# Substitutions in a minibinder against a NusG-like N-terminal domain-containing protein

Target sequence: MKWFAIKTKAKNEFKARDFFSSFDVESYVPFFKTKRVWSDRVKKINSPAMPGYAFFKLNKLDYNLINLNPYTKSVVKDTNGMPAVITENEISVLKNYLNGVGTNDKFFNCDVGEKVKIISGPMIYKNGVVEKINNKTVTITLKSLNIKVVINKGDLIAA

Starting binder: DEEEEELMDRLFQLFLAGMAASRKDLDEVRRAIREVEREIKNPEERERAKLMAEILIAALKEAQQ

In silico complex, binder last:
Amino acid sequence: MKWFAIKTKAKNEFKARDFFSSFDVESYVPFFKTKRVWSDRVKKINSPAMPGYAFFKLNKLDYNLINLNPYTKSVVKDTNGMPAVITENEISVLKNYLNGVGTNDKFFNCDVGEKVKIISGPMIYKNGVVEKINNKTVTITLKSLNIKVVINKGDLIAA
Amino acid sequence: DEEEEELMDRLFQLFLAGMAASRKDLDEVRRAIREVEREIKNPEERERAKLMAEILIAALKEAQQ
């Protein structure tokens, strides 16, 4: 079984997924949780994290099935012009990172040596460089103060 | 709006092309993603694109471990 991707018709990502599901094809659309405010209420909706894209899993690429999906625009190709193959691990990791994520959430995504900004606490808005990454915390060097601090990952963003 | 959709498509093609990429290729993908983010003029859409890009880059890095 391999994962493939299609470009969907605009704003029909979830419908493309549902079509594949109706043929017992495992499929996945990455999404954020979004809150929309109407006049007197807050409405929770799922917003595609990769607009215009849907993933699906097959033993072999089946263009007849894919093109039967009314929401398919094209099959996603790699740099060699062949259908892009996504691994199970890549899909699982993406699902784990998006689990419960809202559009207003903040996400730590930096390597050692990259710039970050503190977004809470007494050092708020100070910029630093990542020195060490642990399970829940990151050690950064603050440029303006030339000191090292340990900050929770949730209190940092990429600068 | 159509220009912004093209930018988002370019971002996702870079992400998908990088799913089996080496560490070197991932850095190239990150730079290209940052360039696309700067070109998005709508502030709300740019903020959303930044969140999504951060998550996609993290997923690529973990998947290559």

All structures and binding effects described here were predicted by computer, not measured.

## Ile55 to Val, Ala58 to Gly, Glu62 to Gln

In the binder's third helix, all three original residues touched target Tyr97, Glu62 through a hydrogen bond. The substitutions were a probable large improvement, and this variant became the incumbent, the design on which subsequent variants were built.

The binder shifted: Val55 added target Ala49, Gly58 only grazed the target, and Gln62 lay against target Tyr97 without the hydrogen bond. Binder Glu5 gained a salt bridge to target Lys7. Smaller side chains may have let the helices settle better.

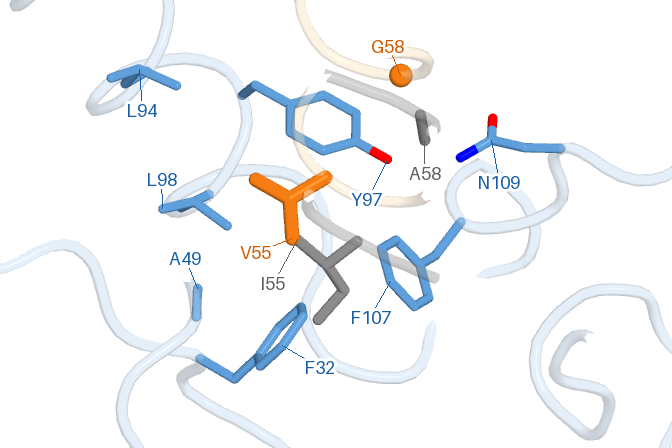
Ile55 to Val and Ala58 to Gly near target Tyr97 and Leu98, with old side chains gray, new ones orange and target residues blue. Only one of the repeated predictions is pictured each time, with dashes for its possible hydrogen bonds; the text goes by what most predictions agree on, which may be fewer bonds.

## Glu5 to Asp, Asp9 to Met

Both first-helix acids paired with target Lys7; Glu5 also reached target Lys73, and Asp9 hydrogen-bonded to target Tyr53. With these substitutions, binding was likely to be poorer.

The shorter Asp5 retained only target Lys7, and Met9 found no lasting partner. Losing these polar links probably hurt.

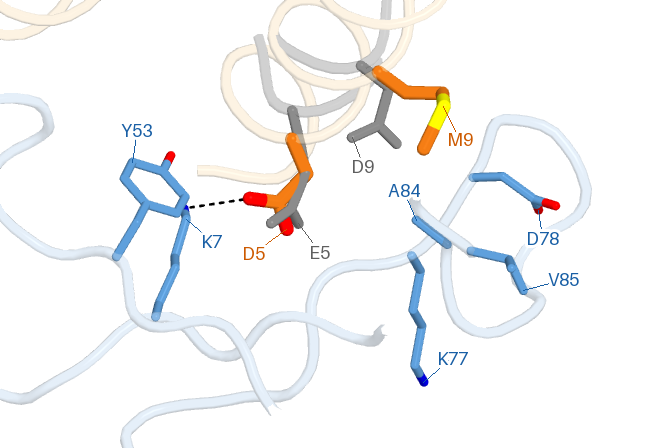
Glu5 to Asp and Asp9 to Met near target Lys7 and Tyr53, with the old binder overlaid on the new pose.

## Phe12 to Met, Val55 to Ile

Binder Phe12 rested on target Met50, Phe55 and Ile86, and binder Val55 on a patch including target Tyr97 and Leu98. Against the incumbent, the computed outcome was strongly negative.

No reliable binding arrangement emerged, so contacts could not assign blame.

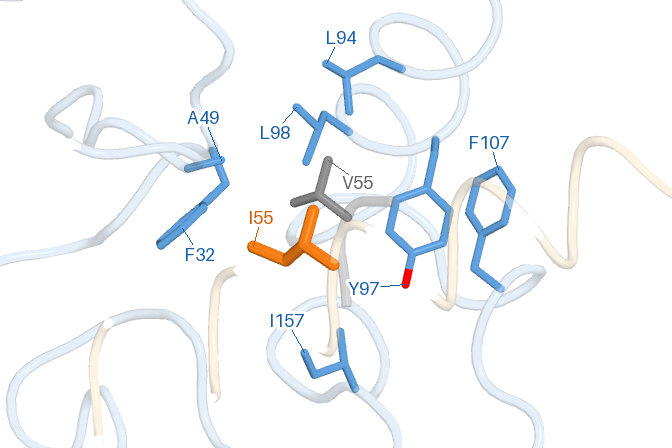
Val55 to Ile near target Ala49, Tyr97 and Leu98.

## Arg38 to Lys, Ala63 to Met

Arg38, in the binder's second helix, had no regular target partner, while Ala63 touched target Val93. Predicted binding deteriorated sharply.

Lys38 stayed off the interface. Met63 added target Glu90, but the first helix rearranged its contacts, losing some with target Thr79, Ile86 and Leu94. The added bulk may have disturbed the fit.

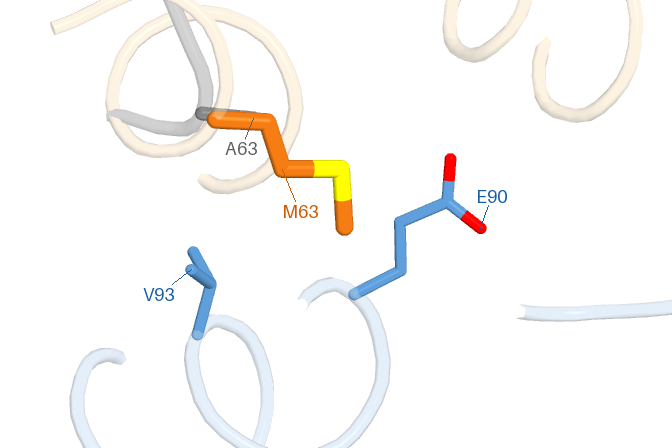
Ala63 to Met near target Glu90 and Val93, with the old binder overlaid on the new pose.

## Arg48 to Ile, Val55 to Leu, Ala63 to Glu

Binder Arg48 hydrogen-bonded to the backbone of target Pro51, while binder Val55 and Ala63 met largely nonpolar surface. The model indicated greatly impaired binding.

The variant could not be placed with confidence. A lost hydrogen bond, crowding or a charge beside target Val93 could each have contributed.

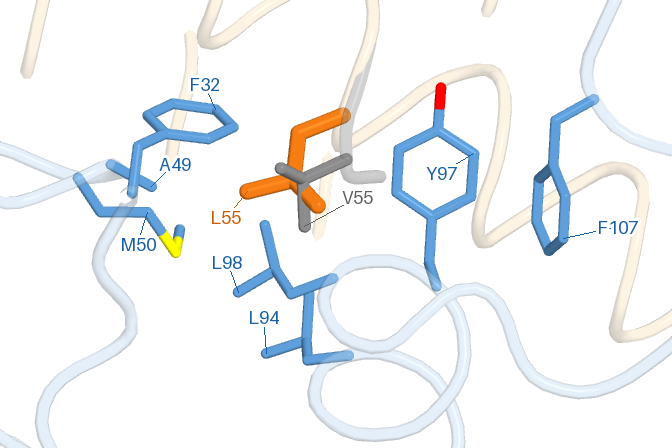
Val55 to Leu near target Phe32, Tyr97 and Leu98.

## Met8 to Leu, Phe12 to Leu

Binder Met8 made a backbone hydrogen bond to target Tyr53, and Phe12 touched target Met50, Phe55 and Ile86. The binder bearing both leucines outperformed the incumbent in the prediction and replaced it.

Leu8 kept the hydrogen bond, while Leu12 retained only target Phe55. Binder Glu5 gained a backbone hydrogen bond to target Lys7, and binder Leu51 reached target Ala49. Leucine favors helices and may have seated this one better, though neither substitution was tested alone.

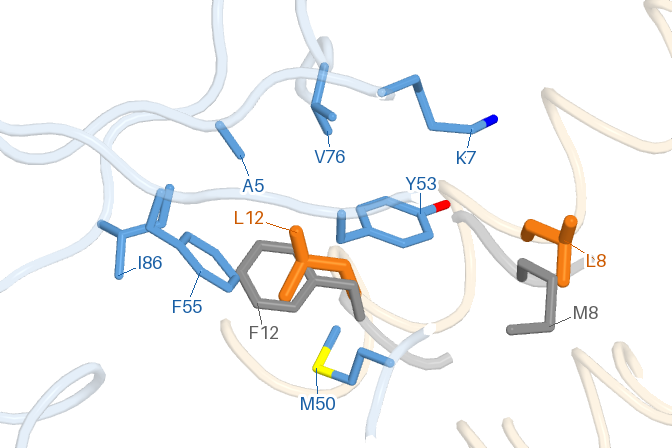
Met8 to Leu and Phe12 to Leu near target Met50, Tyr53 and Phe55.

## Asp9 to Met, Phe15 to Tyr

Binder Asp9 linked target Lys7 and Tyr53, and Phe15 lay on target Val93 and Leu94. The pair was a probable large impairment.

Met9 moved to target Val76 and Lys77, and Tyr15 hydrogen-bonded to the backbone of target Glu90. Binder Glu5 also lost its bonds to target Lys7. As before, removing the acid at position 9 plausibly undid a useful polar network.

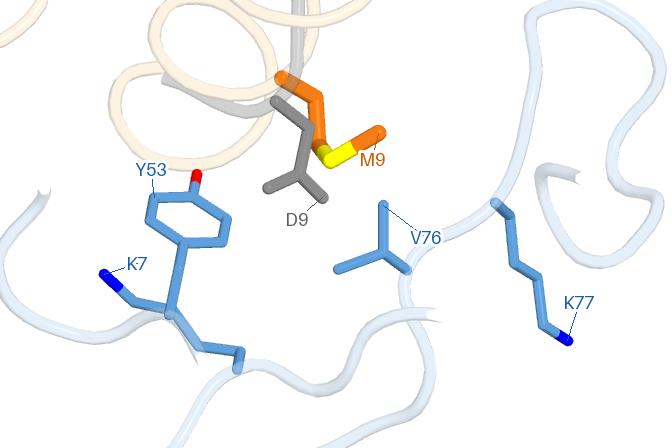
Asp9 to Met near target Lys7, Tyr53, Val76 and Lys77.

## Val55 to Met, Ala59 to Trp

Both binder residues touched target Tyr97, with Val55 also meeting target Phe32 and Leu98. With these substitutions, binding was likely to be much poorer.

The binder adopted a different pose. Trp59 spread across target Met50, Glu90, Val93 and Leu94, while Met55 kept only target Tyr97. Larger side chains may have pushed the helix out of place despite adding contacts.

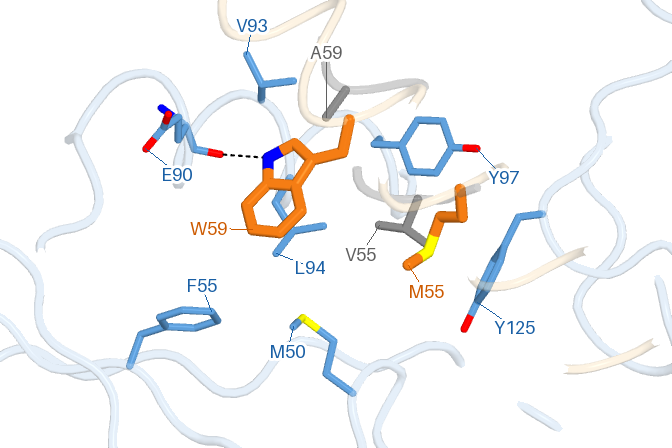
Val55 to Met and Ala59 to Trp near target Met50, Glu90 and Tyr97.

## Leu16 to Glu, Met52 to Glu

Binder Leu16 lay against target Ile86 and Glu90, and binder Met52 against target Met50 and Tyr53. The computed outcome was strongly negative for binding.

No dependable pose was found. Burying carboxylates is costly, and binder Glu16 may also have repelled target Glu90.

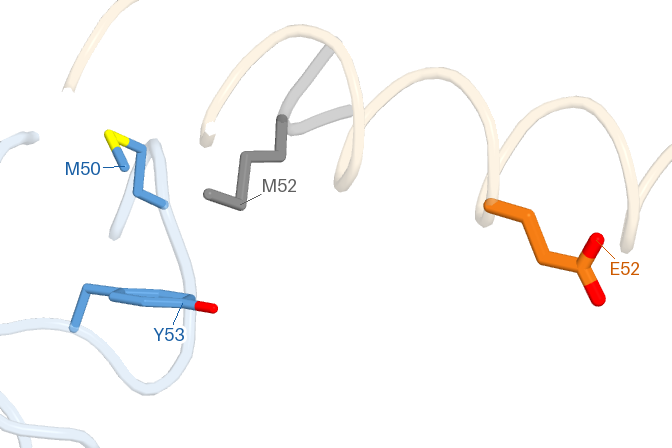
Met52 to Glu near target Met50 and Tyr53, overlaid on the earlier pose.

## Asp9 to Leu, Val55 to Tyr

Binder Asp9 bonded to target Lys7 and Tyr53, while Val55 sat among target Phe32, Tyr97 and Leu98. Relative to the incumbent, predicted binding deteriorated greatly.

The binder's placement was uncertain. Leucine cannot form a salt bridge, and tyrosine was possibly too large for the valine's site.

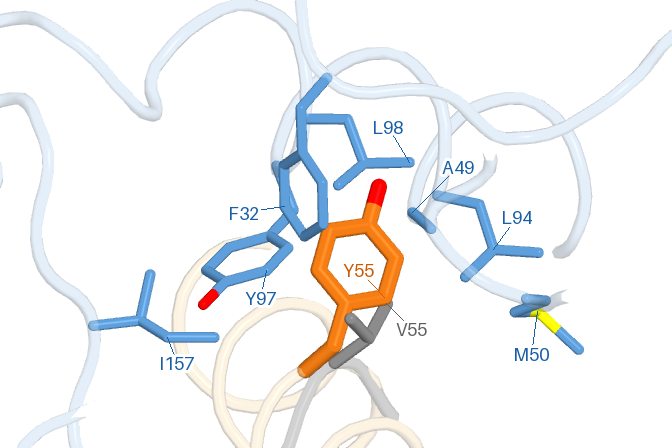
Val55 to Tyr near target Phe32, Tyr97 and Leu98, overlaid on the earlier pose.

## Gln13 to Tyr, Arg48 to Glu

Both binder residues hydrogen-bonded to the target's backbone, Gln13 at Lys77 and Asp78, and Arg48 at Pro51. The model indicated impaired binding.

Tyr13 touched target Thr79 and Glu48 touched target Pro51, but those hydrogen bonds vanished, as did the salt bridge from binder Glu5 to target Lys7. Packing apparently did not repay the polar losses.

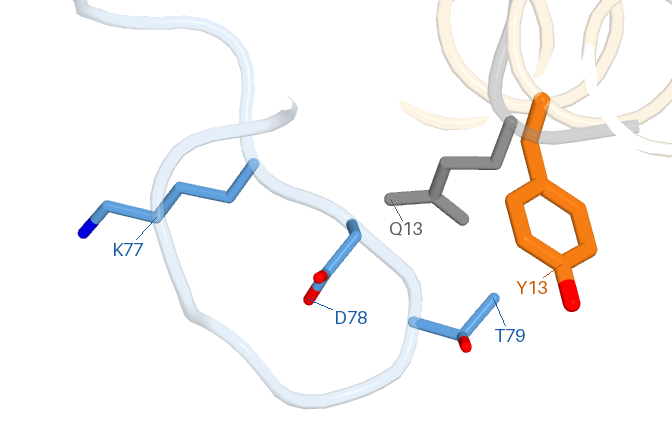
Gln13 to Tyr near target Lys77, Asp78 and Thr79.

## Val55 to Pro, Gly58 to Ser

Binder Val55 occupied its nonpolar patch, and Gly58 just brushed target Tyr97. The variant was predicted to underperform the incumbent by a wide margin.

It gave no trustworthy pose. Proline lacks the backbone hydrogen that a helix needs and may have distorted this one; serine's share was unknown.

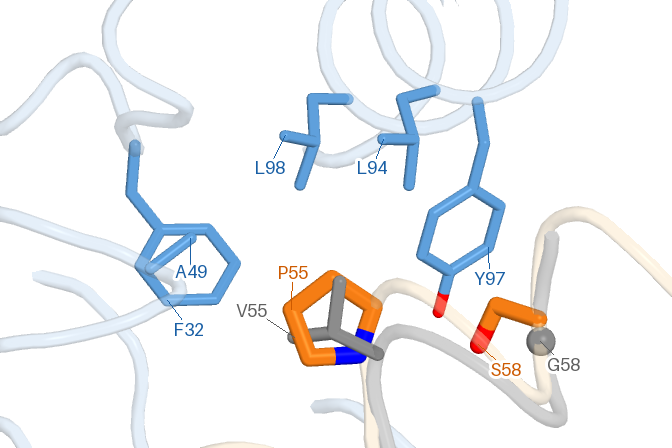
Val55 to Pro and Gly58 to Ser near target Phe32 and Tyr97, overlaid on the earlier pose.

## Glu5 to Gln, Leu12 to Phe

Binder Glu5 paired with target Lys7 and Lys73, and Leu12 touched target Phe55. The result was a probable large impairment.

Neutral Gln5 made only a hydrogen bond to target Lys7. Phe12 reached more widely, including target Met50 and Val76, but binder Leu16, Arg48 and Leu51 lost contacts. Lost charge, added bulk or both could have been responsible.

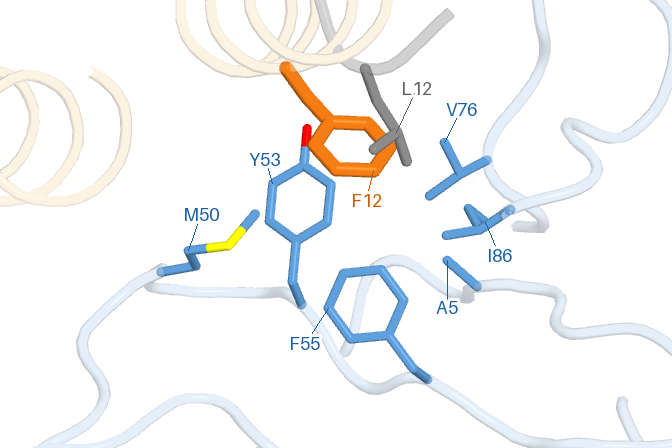
Leu12 to Phe near target Met50, Tyr53, Phe55 and Val76.

## Gln13 to Met, Val55 to Ile

Binder Gln13 bonded to the backbone of target Lys77 and Asp78, and Val55 touched target Phe32, Tyr97 and Leu98. With both substituted, binding was likely to be comparable, and the incumbent stayed.

Met13 lay against target Asp78 and Ala84, and Ile55 kept the valine's partners. Isoleucine seemed tolerable, which cast suspicion on Met12 in the earlier pairing, although the background differed.

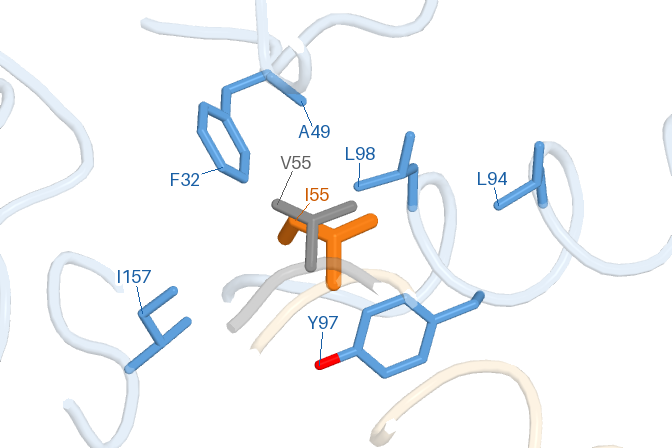
Val55 to Ile near target Phe32, Tyr97 and Leu98.

## Arg48 to Leu, Met52 to Tyr

Binder Arg48 hydrogen-bonded to target Pro51, and Met52 covered target Met50 and Tyr53. The computed outcome was flat, and neither substitution was kept.

Leu48 still touched target Pro51, while Tyr52 preserved the methionine's contacts and took over the backbone hydrogen bond, perhaps compensating. Binder Glu5 lost its salt bridge to target Lys7, suggesting that this link was not indispensable.

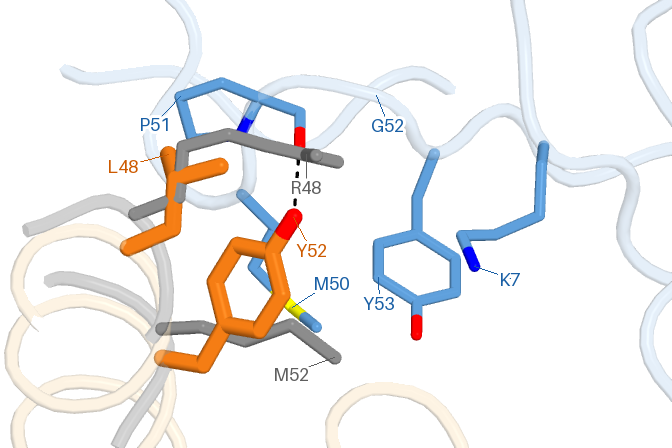
Arg48 to Leu and Met52 to Tyr near target Met50, Pro51 and Tyr53.

## Met19 to Val, Glu54 to Asp

Binder Met19 touched target Glu90 and Val93, and Glu54 touched target Ala158. Predicted binding improved, and this variant became the incumbent.

Val19 kept the same partners, while Asp54 met target Ala159 and formed a salt bridge with target Lys117. Binder Gln62 gained a hydrogen bond to the backbone of target Asn96. The new charge pair plausibly helped, but the smaller valine may have too.

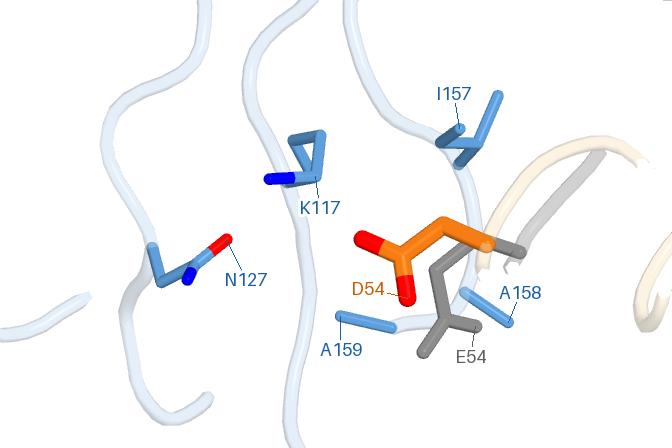
Glu54 to Asp near target Lys117, Ala158 and Ala159.

## Arg30 to Tyr, Met52 to Gln

Binder Arg30 had no persistent target contact, while Met52 touched target Met50 and Tyr53. The model indicated essentially unaltered binding, and the incumbent stayed.

Tyr30 remained off the interface, and Gln52 retained target Met50. Position 52 evidently accepted a neutral polar side chain.

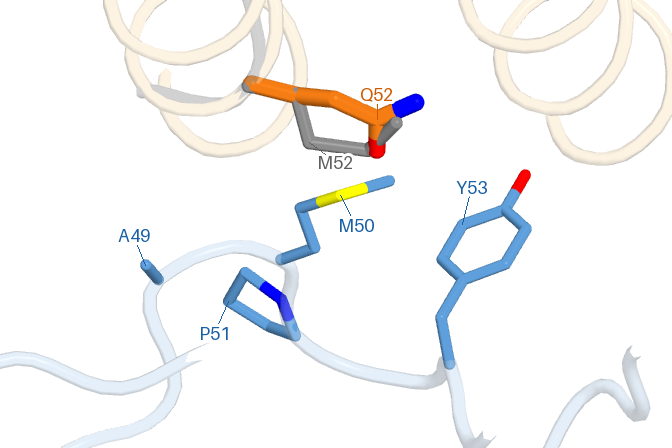
Met52 to Gln near target Met50 and Tyr53.

## Leu16 to Ile, Val19 to Phe, Leu51 to Tyr

Binder Leu16 and Val19 both touched target Glu90, while Leu51 nestled among target Phe32, Ala49, Pro51 and Tyr125. The variant fell far below the incumbent in predicted binding.

Ile16 kept only target Ile86, Phe19 retained the valine's partners, and Tyr51 met only target Phe32 and Phe107. Binder Phe15 and Ala59 lost target Val93. The new rings may have been too bulky for this close fit.

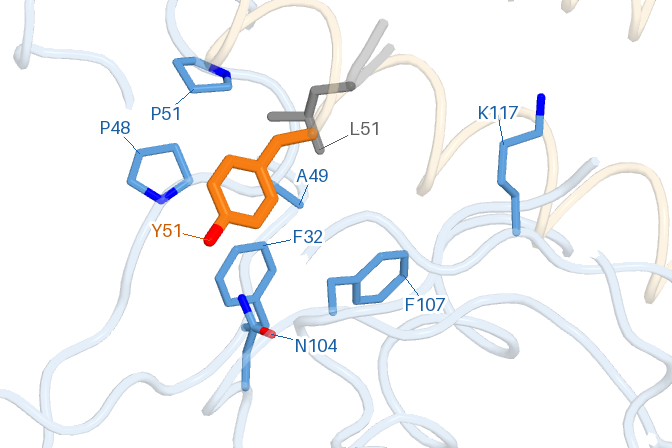
Leu51 to Tyr near target Phe32, Ala49, Pro51 and Phe107.

## Leu8 to Glu, Gly58 to Ala, Gln62 to Glu

Binder Leu8 lay on target Tyr53, Gly58 skimmed target Tyr97, and Gln62 hydrogen-bonded to the backbone of target Asn96. Together the substitutions were a probable large impairment.

No convincing pose emerged. Glu8 may have put charge against an aromatic ring, while the other two substitutions restored starting residues and possibly undid part of the first gain.

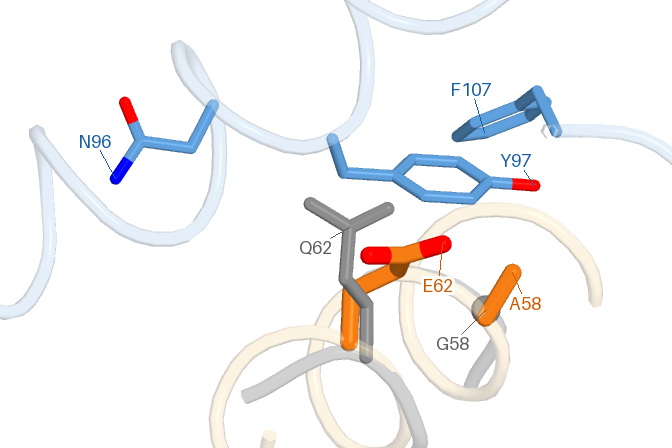
Gly58 to Ala and Gln62 to Glu near target Asn96 and Tyr97, overlaid on the earlier pose.

## The final design

The best design was the variant that introduced Met19 to Val and Glu54 to Asp. It also carried Met8 to Leu, Phe12 to Leu, Ile55 to Val, Ala58 to Gly and Glu62 to Gln. Its predicted binding was far better than the starting binder's, and its interface was modelled with confidence.

Final sequence: DEEEEELLDRLLQLFLAGVAASRKDLDEVRRAIREVEREIKNPEERERAKLMADVLIGALKQAQQ

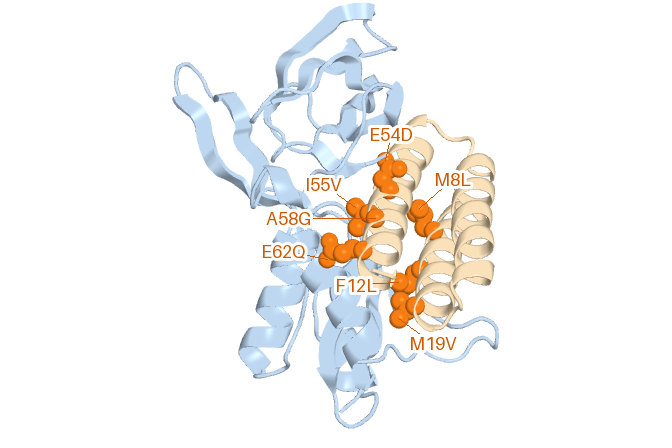
The final complex, with the target pale blue, the binder pale orange and side chains that differ from the start as orange spheres.

## What this target wants from a binder

The predictions favored an interface carried by the binder's first and third helices. On the first, they favored acids at positions 5 and especially 9, facing target Lys7. Nonpolar side chains supplied the packing: binder Leu8 and Leu12 around target Tyr53 and Phe55, and binder Phe15, Leu16 and Val19 along the target's Ile86 to Leu94 stretch.

On the third helix, they favored Leu51 and valine or isoleucine at 55 against target Phe32, with small residues at 58, 59 and 63 beside target Val93 and Tyr97. Binder Asp54 paired with target Lys117, while binder Arg48 and Gln62 hydrogen-bonded to the target's backbone. Binder positions 13 and 52 allowed some uncharged alternatives.

Because substitutions always came in groups, these preferences remained inferences. The predictions disfavored variants that removed binder Asp9, put acids at positions 8, 16, 48, 52 or 63, added substantial bulk at 51, 55, 59 or 63, or placed proline within the third helix.